# Mutations in a nanobody designed against CheD1

The target was the chemotaxis protein deaminase CheD1 from Bacillota.

Target sequence: MKKVIGIGEMAISNNHNDTIKTFALGSCVGITAYSPLQKVGGIIHIALPRPARIEDANKRYCYYATTGVPYFIHQFSRKYGCAENELVIRIFGGANSTRQNDTFNVGKRNLEIIQHILNDLNLKIRYAEIGETVSRTIELEVGSGDINIWHQKMII

Starting nanobody: DVQLVESGGGLVQPGGSLRLSCVASGFPVEKHYMGWVRQAPGKGLEWVSDILLYGPIVYADSVKGRFAISRDNAKNTLYLQMNRLKPEDTAVYYCARHSLLALFRGRNGADIAGQGTQVTVSS

Backbone model:
């Protein structure tokens, strides 16, 4: 089945017929994790680096890197029994702002904190297609672990 | 000193309910990964439930829909509400503090656990 996830959502599947897709990775970051050994894979679509308030984290923990990335990885360990050294981690998105002098640069801030969190978990990033001024769509094929990528220029 | 003290176990009939409590000392529960594991007679440790930083909650499939983990940050206490109990839920239940990295490496993950509280489900 095709599973489509939006901003601040995630999906994990061990069904070899499944695909998981997410659209419009501008400043957002898509993180994929795949275990070739267990044939389990997932995507999380991170919007922001950290919550401003704790009640936001409780309701929308997949929106934020600081809550969503640990939660995503926890699922692979607890529900599927994956060890750290068997996960192939790939990241996509975190595009730069098209506006000059944007000090908030959410894309860069997302990438910085995600890389930090993954490093703290001893998870190596095997592939990264990040930054620039493009919007990305990604699709994970659970059976193979393959990722399909589409690009659109961010003109505005 | 850092300490976890479980209570609330006991003997209950199948279909019954129990509420376990775990009082933490020496650290704030809301700043750590907290959870429950159990050990049935003659078996290894089995993960039951975790509550992660900022409150995301995860359950083992065997208890999902029947058990509810929660915490009271003001009382520095973790709870496990257990409903529709079955004989296979009979175990010593341990409250644990753990880290995600330690969990990956050891699958148990606990750096501190309590002494446990016995739950026996029998007619």
């Amino acid at each position: 089945m095709k599973k489509v996830i939006g901003i601040g959502e995630m999906a994990i599947s061990n069904n070899h017929n499944d695909t998981i897709k997410t659209f419009a990775l501008g400043s957002c970051v898509g993180i994929t994790a795949y275990s070739p050994l267990q044939k389990v894979g997932g995507i999380i679509h991170i919007a922001l680096p950290r919550p401003a308030r704790i009640e936001d984290a409780n309701k929308r923990y997949c929106y934020y890197a600081t809550t969503g990335v640990p939660y995503f990885i926890h699922q692979f360990s607890r529900k599927y029994g994956c060890a750290e050294n068997e996960l192939v981690i790939r990241i996509f998105g975190g595009a730069n702002s098209t506006r000059q002098n944007d000090t908030f640069n959410v894309g860069k801030r997302n990438l910085e904190i995600i890389q930090h969190i993954l490093n703290d978990l001893n998870l190596k990033i095997r592939y990264a297609e990040i930054g620039e001024t493009v919007s990305r769509t990604i699709e994970l094929e659970v059976g193979s672990g393959d990722i399909n990528i589409w690009h659109q220029k961010m003109i505005i | 000193d850092v300490q976890l003290v479980e209570s609330g176990g006991g003997l209950v009939q199948p279909g019954g309910s129990l509420r376990l409590s775990c009082v933490a000392s020496g650290f704030p529960v809301e700043k750590h990964y907290m959870g429950w594991v159990r050990q049935a007679p003659g078996k290894g440790l089995e993960w039951v439930s975790d509550i992660l930083l900022y409150g995301p909650i995860v359950y083992a499939d065997s208890v999902k829909g029947r058990f509810a983990i929660s915490r009271d940050n003001a009382k520095n206490t973790l709870y496990l509400q257990m409903n529709r109990l079955k004989p296979e839920d009979t175990a010593v239940y341990y409250c644990a503090r753990h880290s995600l990295l330690a969990l990956f490496r050891g699958r148990n993950g606990a750096d501190i656990a309590g002494q446990g509280t016995q739950v026996t489900v029998s007619s």

All structures and binding outcomes below were predicted by computer rather than measured.

## Binder positions 56 and 104

The first mutant carried valine in place of Pro56, which lay against target Tyr61. Compared with the starting design, it was predicted to bind more strongly and became the reference, the best design so far and the basis for further mutation. Val56 touched both Tyr61 and Tyr71 of the target, suggesting that its branched side chain made fuller use of this aromatic patch.

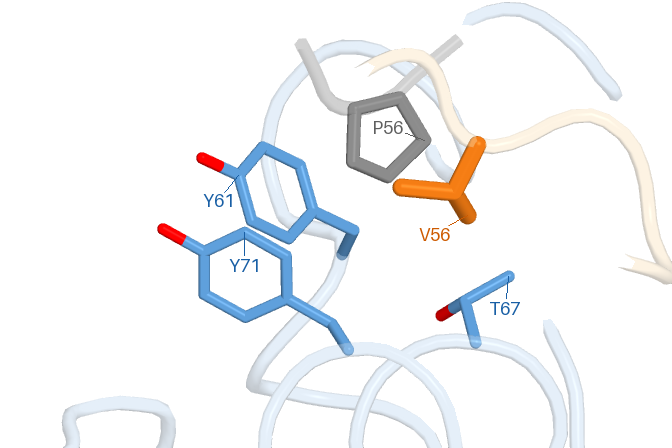
Valine in place of Pro56 near target Tyr61, Thr67 and Tyr71, with the old side chain gray, the new one orange and target residues blue. Dashes in these pictures mark polar contacts in a single prediction; the text goes by what most predictions agree on, which may be fewer bonds.

The next mutant had leucine in place of Phe104, whose ring contacted target Ile73, Ser77, Ala83, Glu84, Leu87 and Leu123. Predicted binding rose sharply, and this mutant became the reference. Leu104 sat against target Ile73, Glu84, Leu121 and Leu123 and formed a main-chain hydrogen bond with the Glu84 backbone, while binder Leu101 gained contact with target Leu121. The smaller hydrophobic side chain probably let the loop settle more closely into this largely nonpolar site.

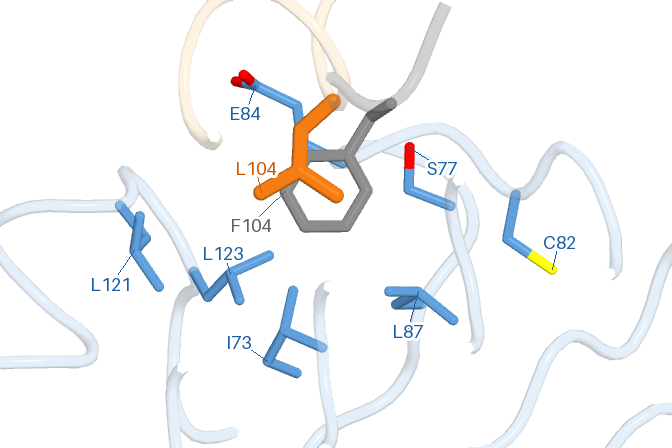
Leucine in place of Phe104, with target Ile73, Ser77, Cys82, Glu84, Leu87, Leu121 and Leu123.

## The binder segments around positions 52 and 104

Three mutations were then combined: phenylalanine in place of Leu52, alanine in place of Val56 and valine in place of Asn108. In the reference, Leu52 touched target Tyr71 and His74, Val56 now touched target Tyr61 and Thr67, and Asn108 grazed target Arg78. The modelled interface was far poorer than that of the reference, which was retained. No reliable binding pose emerged. Alanine may have covered too little of the aromatic patch, but its effect was not isolated.

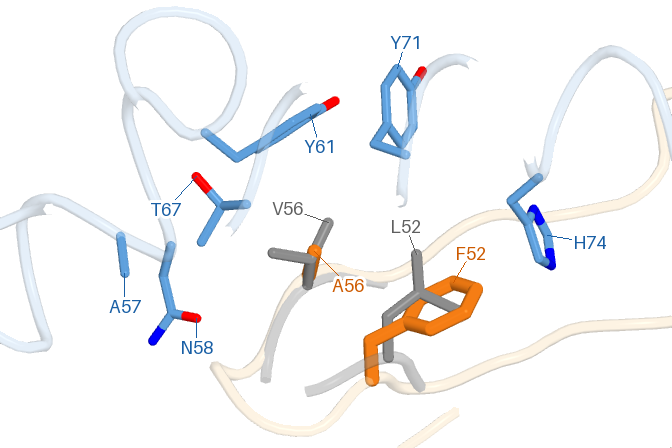
Alanine in place of Val56 and phenylalanine in place of Leu52, overlaid on the earlier pose, with target Ala57, Asn58, Tyr61, Thr67, Tyr71 and His74.

Another mutant had arginine in place of Tyr54, methionine in place of Leu101 and tyrosine in place of Leu104. Tyr54 had rested on target Ile54, Ala57 and Thr67, Leu101 on target Leu121, and Leu104 in the nonpolar site. Against the reference, predicted binding was much weaker, and the mutant was set aside. The nanobody could not be placed with confidence. A bulky, hydroxyl-bearing ring may have fitted poorly at 104, although either accompanying mutation could have contributed.

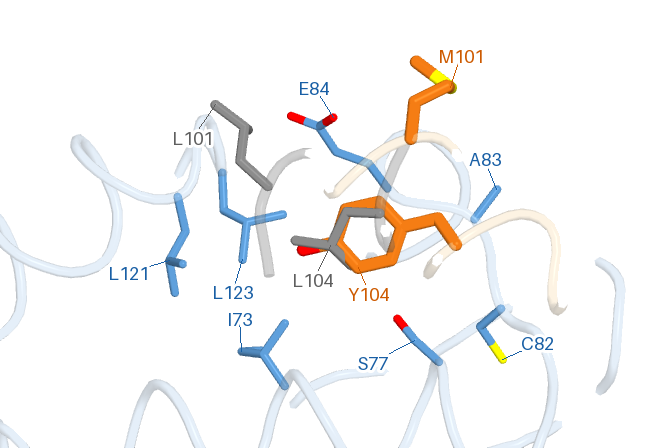
Tyrosine in place of Leu104 and methionine in place of Leu101, with target Ile73, Ser77, Cys82, Ala83, Glu84, Leu121 and Leu123.

Lysine was tested alone in place of Leu104, which contacted target Ile73, Glu84, Leu121 and Leu123. Computed binding fell steeply, so leucine stayed. Lys104 touched only target Ala83, and the nanobody shifted. Binder Tyr33 reached target Leu121, and binder Tyr54 left target Thr67 for Ile117 and a hydrogen bond to Asp120. Binder Asp61 lost its salt bridge to target Lys79, and binder Leu100 lost target Pro70. The cost of burying a charge among hydrophobic residues probably drove the rearrangement.

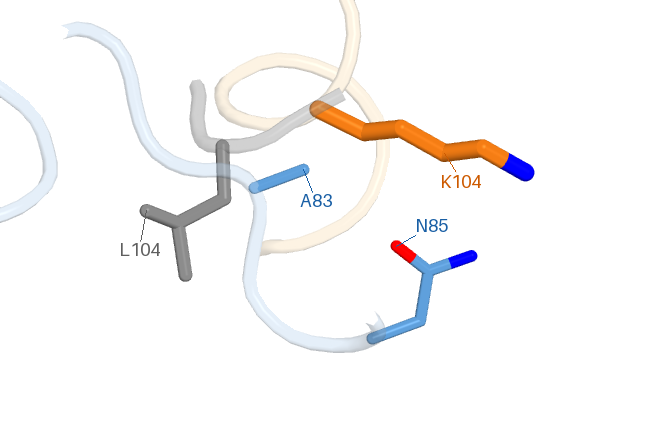
Lysine in place of Leu104, with the earlier binder overlaid on the new pose beside target Ala83 and Asn85.

The following mutant combined tyrosine in place of Asp50, arginine in place of Gly55 and aspartate in place of Leu101. Asp50 had lain against target His74, hydrogen-bonded to it and formed a salt bridge with target Arg78. Gly55 had skimmed target Asn58, and Leu101 had touched target Leu121. The predicted interface was much worse than the reference's, and none of the mutations was kept. No dependable pose was found. Loss of the carboxylate at 50 was one plausible cause among the three changes.

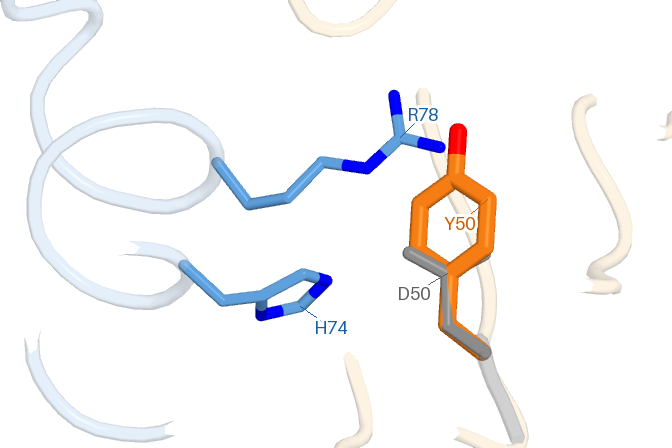
Tyrosine in place of Asp50, overlaid on the earlier pose, with target His74 and Arg78.

## Contacts around target His74, Glu84 and Leu121

Arginine was introduced in place of Leu101, a neighbor of target Leu121. Mutant and reference were predicted to bind about equally, and the reference stood. Arg101 still touched target Leu121, reached Asn122 and formed a salt bridge with Glu84. Its aliphatic stem presumably stood in for leucine, while the cost of stripping water from the charges may have offset the new ion pair.

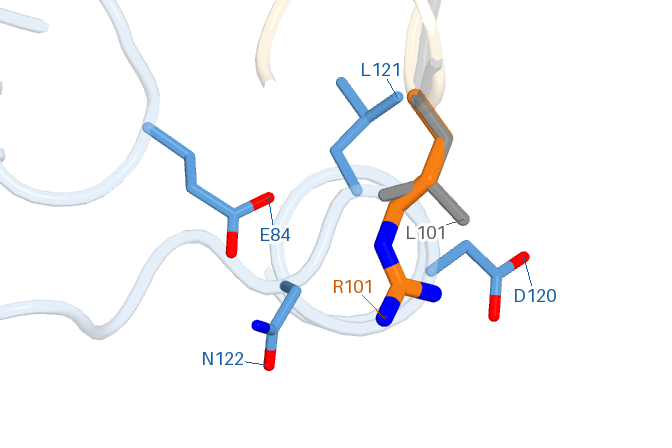
Arginine in place of Leu101, with target Glu84, Asp120, Leu121 and Asn122.

One residue earlier, phenylalanine was put in place of Leu100, which nestled among target Pro70, Ile73, His74 and Leu121. Predicted binding dropped markedly, and the mutation was discarded. The model gave no trustworthy placement, so new contacts could not be assigned. A rigid aromatic ring was probably too large for the space that leucine occupied.

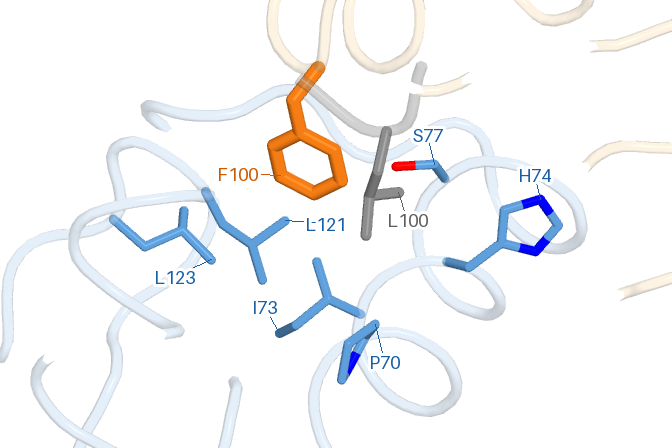
Phenylalanine in place of Leu100, with target Pro70, Ile73, His74, Ser77, Leu121 and Leu123.

The next mutant bore asparagine in place of Val58, which rested against target Tyr71 and His74. Its computed interface was far inferior to that of the reference, and valine was retained. The binding pose was uncertain. Because the two side chains are fairly close in size, the likelier problem was a polar amide where the target's rings favored a nonpolar partner.

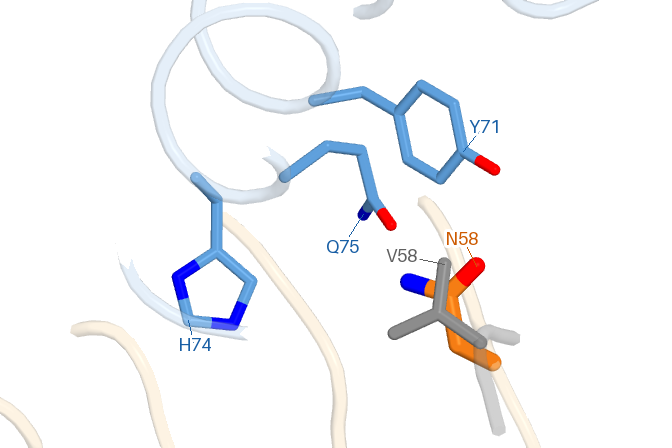
Asparagine in place of Val58, with target Tyr71, His74 and Gln75.

Asparagine was also tried in place of Arg105, the salt-bridge partner of target Glu84. Relative to the reference, binding was predicted to be much weaker, so arginine remained. Asn105 scarcely reached target Glu84, and binder Leu104 lost contact with target Leu123. The ion pair may therefore have helped to seat the neighboring leucine.

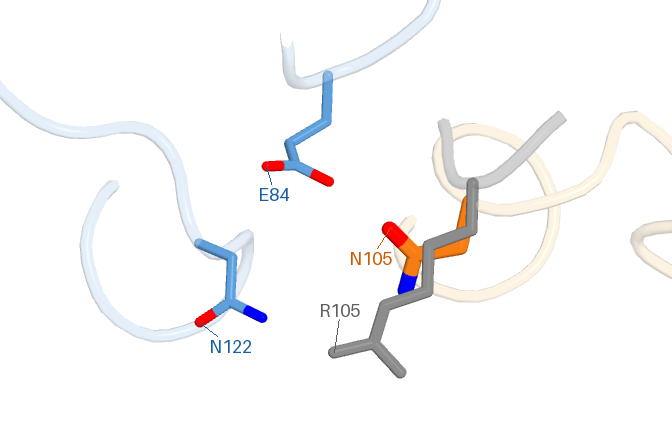
Asparagine in place of Arg105, with target Glu84 and Asn122.

## The binder face opposite target Tyr71, His74 and Arg78

A triple mutant carried tyrosine in place of Leu52, isoleucine in place of Leu101 and histidine in place of Arg105. Leu52 had contacted target Tyr71 and His74, Leu101 had touched target Leu121, and Arg105 had paired with target Glu84. Modelled binding went down substantially, leaving the reference unchanged. No pose could be assigned with confidence. Histidine, shorter than arginine and mostly neutral, probably could not sustain the salt bridge, though the other mutations may also have mattered.

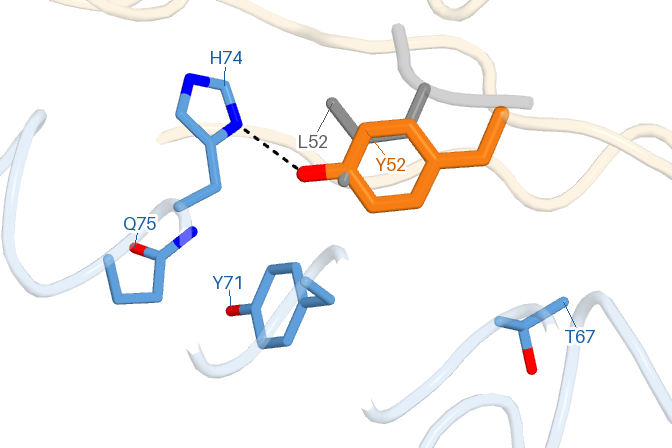
Tyrosine in place of Leu52, with target Thr67, Tyr71, His74 and Gln75.

Tryptophan was then examined alone in place of Leu52, beside target Tyr71 and His74. The interface was predicted to be far worse than that of the reference, and the mutation was dropped. The model did not settle on a bound arrangement. The two-ring indole probably exceeded the room available against this target helix.

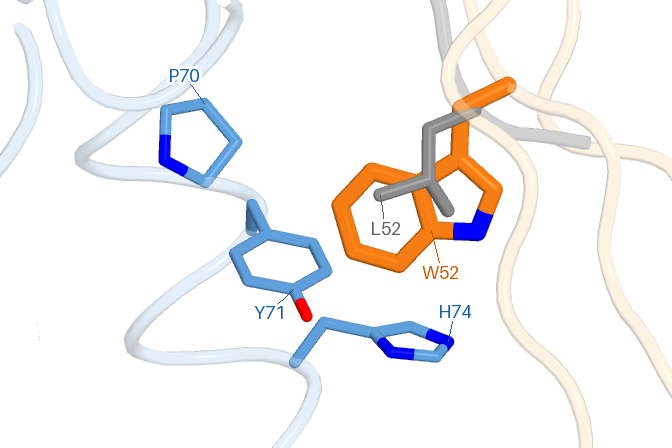
Tryptophan in place of Leu52, overlaid on the earlier pose, with target Pro70, Tyr71 and His74.

Another combination put phenylalanine in place of Leu52, alanine in place of Gly55 and isoleucine in place of Leu103. Leu52 had touched target Tyr71 and His74, Gly55 had brushed target Asn58, and Leu103 had lain along target Ser77 and Arg78. Compared with the reference, predicted binding was far weaker, and the combination was not adopted. Phe52 kept both partners and added target Pro70, while Ala55 remained marginal. Ile103 touched target Arg78 and hydrogen-bonded through its backbone to target Ser77, and binder Asp50 lost its close packing with target His74. These modest changes did not readily explain so large a decline.

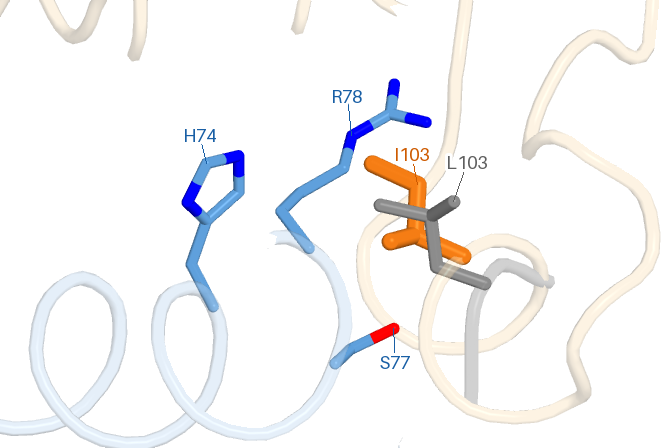
Isoleucine in place of Leu103, with target His74, Ser77 and Arg78.

Leucine in place of Tyr33 was next combined with phenylalanine in place of Leu52 and arginine in place of Leu101. Tyr33 had made only glancing contact with target Pro70, whereas Leu52 had met target Tyr71 and His74, and Leu101 target Leu121. Predicted binding went up, and the mutant became the reference. Leu33 now lay against target His74, Phe52 and Arg101 preserved their predecessors' contacts, and the backbone of binder Tyr54 gained a hydrogen bond to target Asn58. Fuller packing around target His74 may have helped. Arginine at 101 had been neutral alone, but the gain could not be assigned to any single mutation.

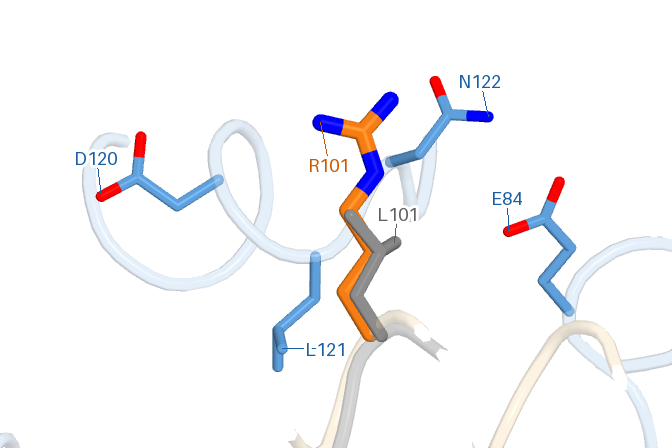
Arginine in place of Leu101 in the triple mutant, with target Glu84, Asp120, Leu121 and Asn122.

On this background, serine was put in place of Asp50, which contacted and hydrogen-bonded to target His74 and paired with target Arg78. The computed interface was much poorer than the reference's, so aspartate was kept. Ser50 made no persistent contact with the target, and the salt bridge from binder Asp61 to target Lys79 also disappeared. Short, uncharged serine apparently could not anchor this face to the basic patch.

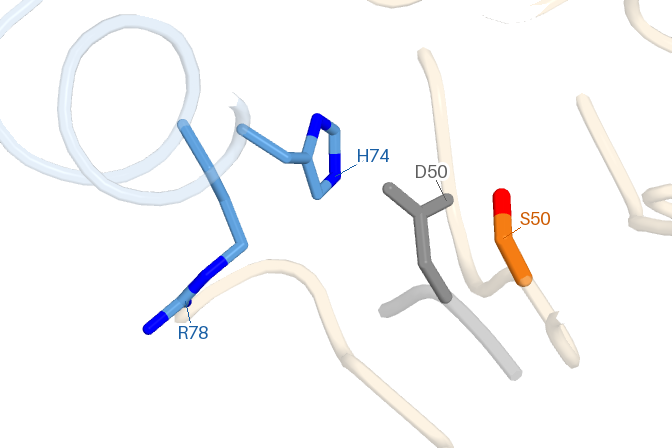
Serine in place of Asp50, with target His74 and Arg78.

A further mutant had isoleucine in place of Asp50, leucine in place of Phe52 and phenylalanine in place of Asn108. Asp50 had engaged target His74 and Arg78, Phe52 had touched target Tyr71 and His74, and Asn108 had only just reached target Arg78. Against the reference, binding was predicted to be much weaker, and the mutant was rejected. No reliable pose resulted. Removal of the carboxylate could have sufficed, as the serine mutant suggested, although the three effects were not separated.

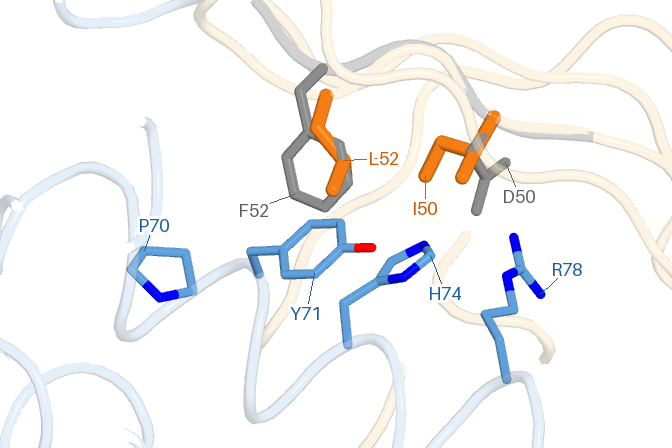
Leucine in place of Phe52 and isoleucine in place of Asp50, overlaid on the earlier pose, with target Pro70, Tyr71, His74 and Arg78.

## The interface as a whole

The best design carried leucine in place of Tyr33, phenylalanine in place of Leu52, valine in place of Pro56, arginine in place of Leu101 and leucine in place of Phe104. It was predicted to bind far better than the starting nanobody, and its interface was modelled with confidence.

Final nanobody: DVQLVESGGGLVQPGGSLRLSCVASGFPVEKHLMGWVRQAPGKGLEWVSDIFLYGVIVYADSVKGRFAISRDNAKNTLYLQMNRLKPEDTAVYYCARHSLRALLRGRNGADIAGQGTQVTVSS

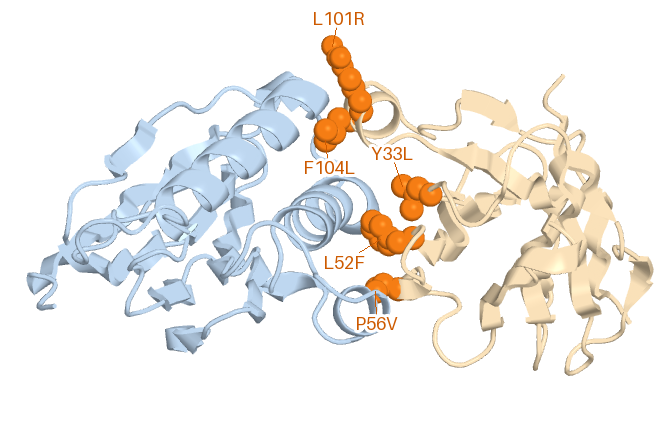
The final complex, with the target pale blue, the binder pale orange and side chains that differ from the start shown as orange spheres.

The predictions favored medium-sized hydrophobic side chains against target Ile73, Leu121 and Leu123, supplied by leucines at binder positions 100 and 104. Phenylalanine was much less suitable at either position, as was lysine at 104. Binder position 101 accepted leucine or arginine. Across target Tyr61, Tyr71 and His74, the favored binder surface was also nonpolar, with valines at 56 and 58 and Leu33 accompanying Phe52. Tryptophan at 52 and asparagine at 58 were strongly disfavored. Binder Tyr54 and Leu103 also contacted the target, but neither was mutated alone.

The predictions further favored complementary charges, most clearly binder Asp50 facing target His74 and Arg78, with binder Asp61 paired to target Lys79. Arginine at binder position 105, near target Glu84, was much preferred to asparagine, although its salt bridge was not among the final model's contacts. The changes to avoid were thus removing the charge at binder position 50 or 105, overfilling the hydrophobic sites, and placing polar groups within them.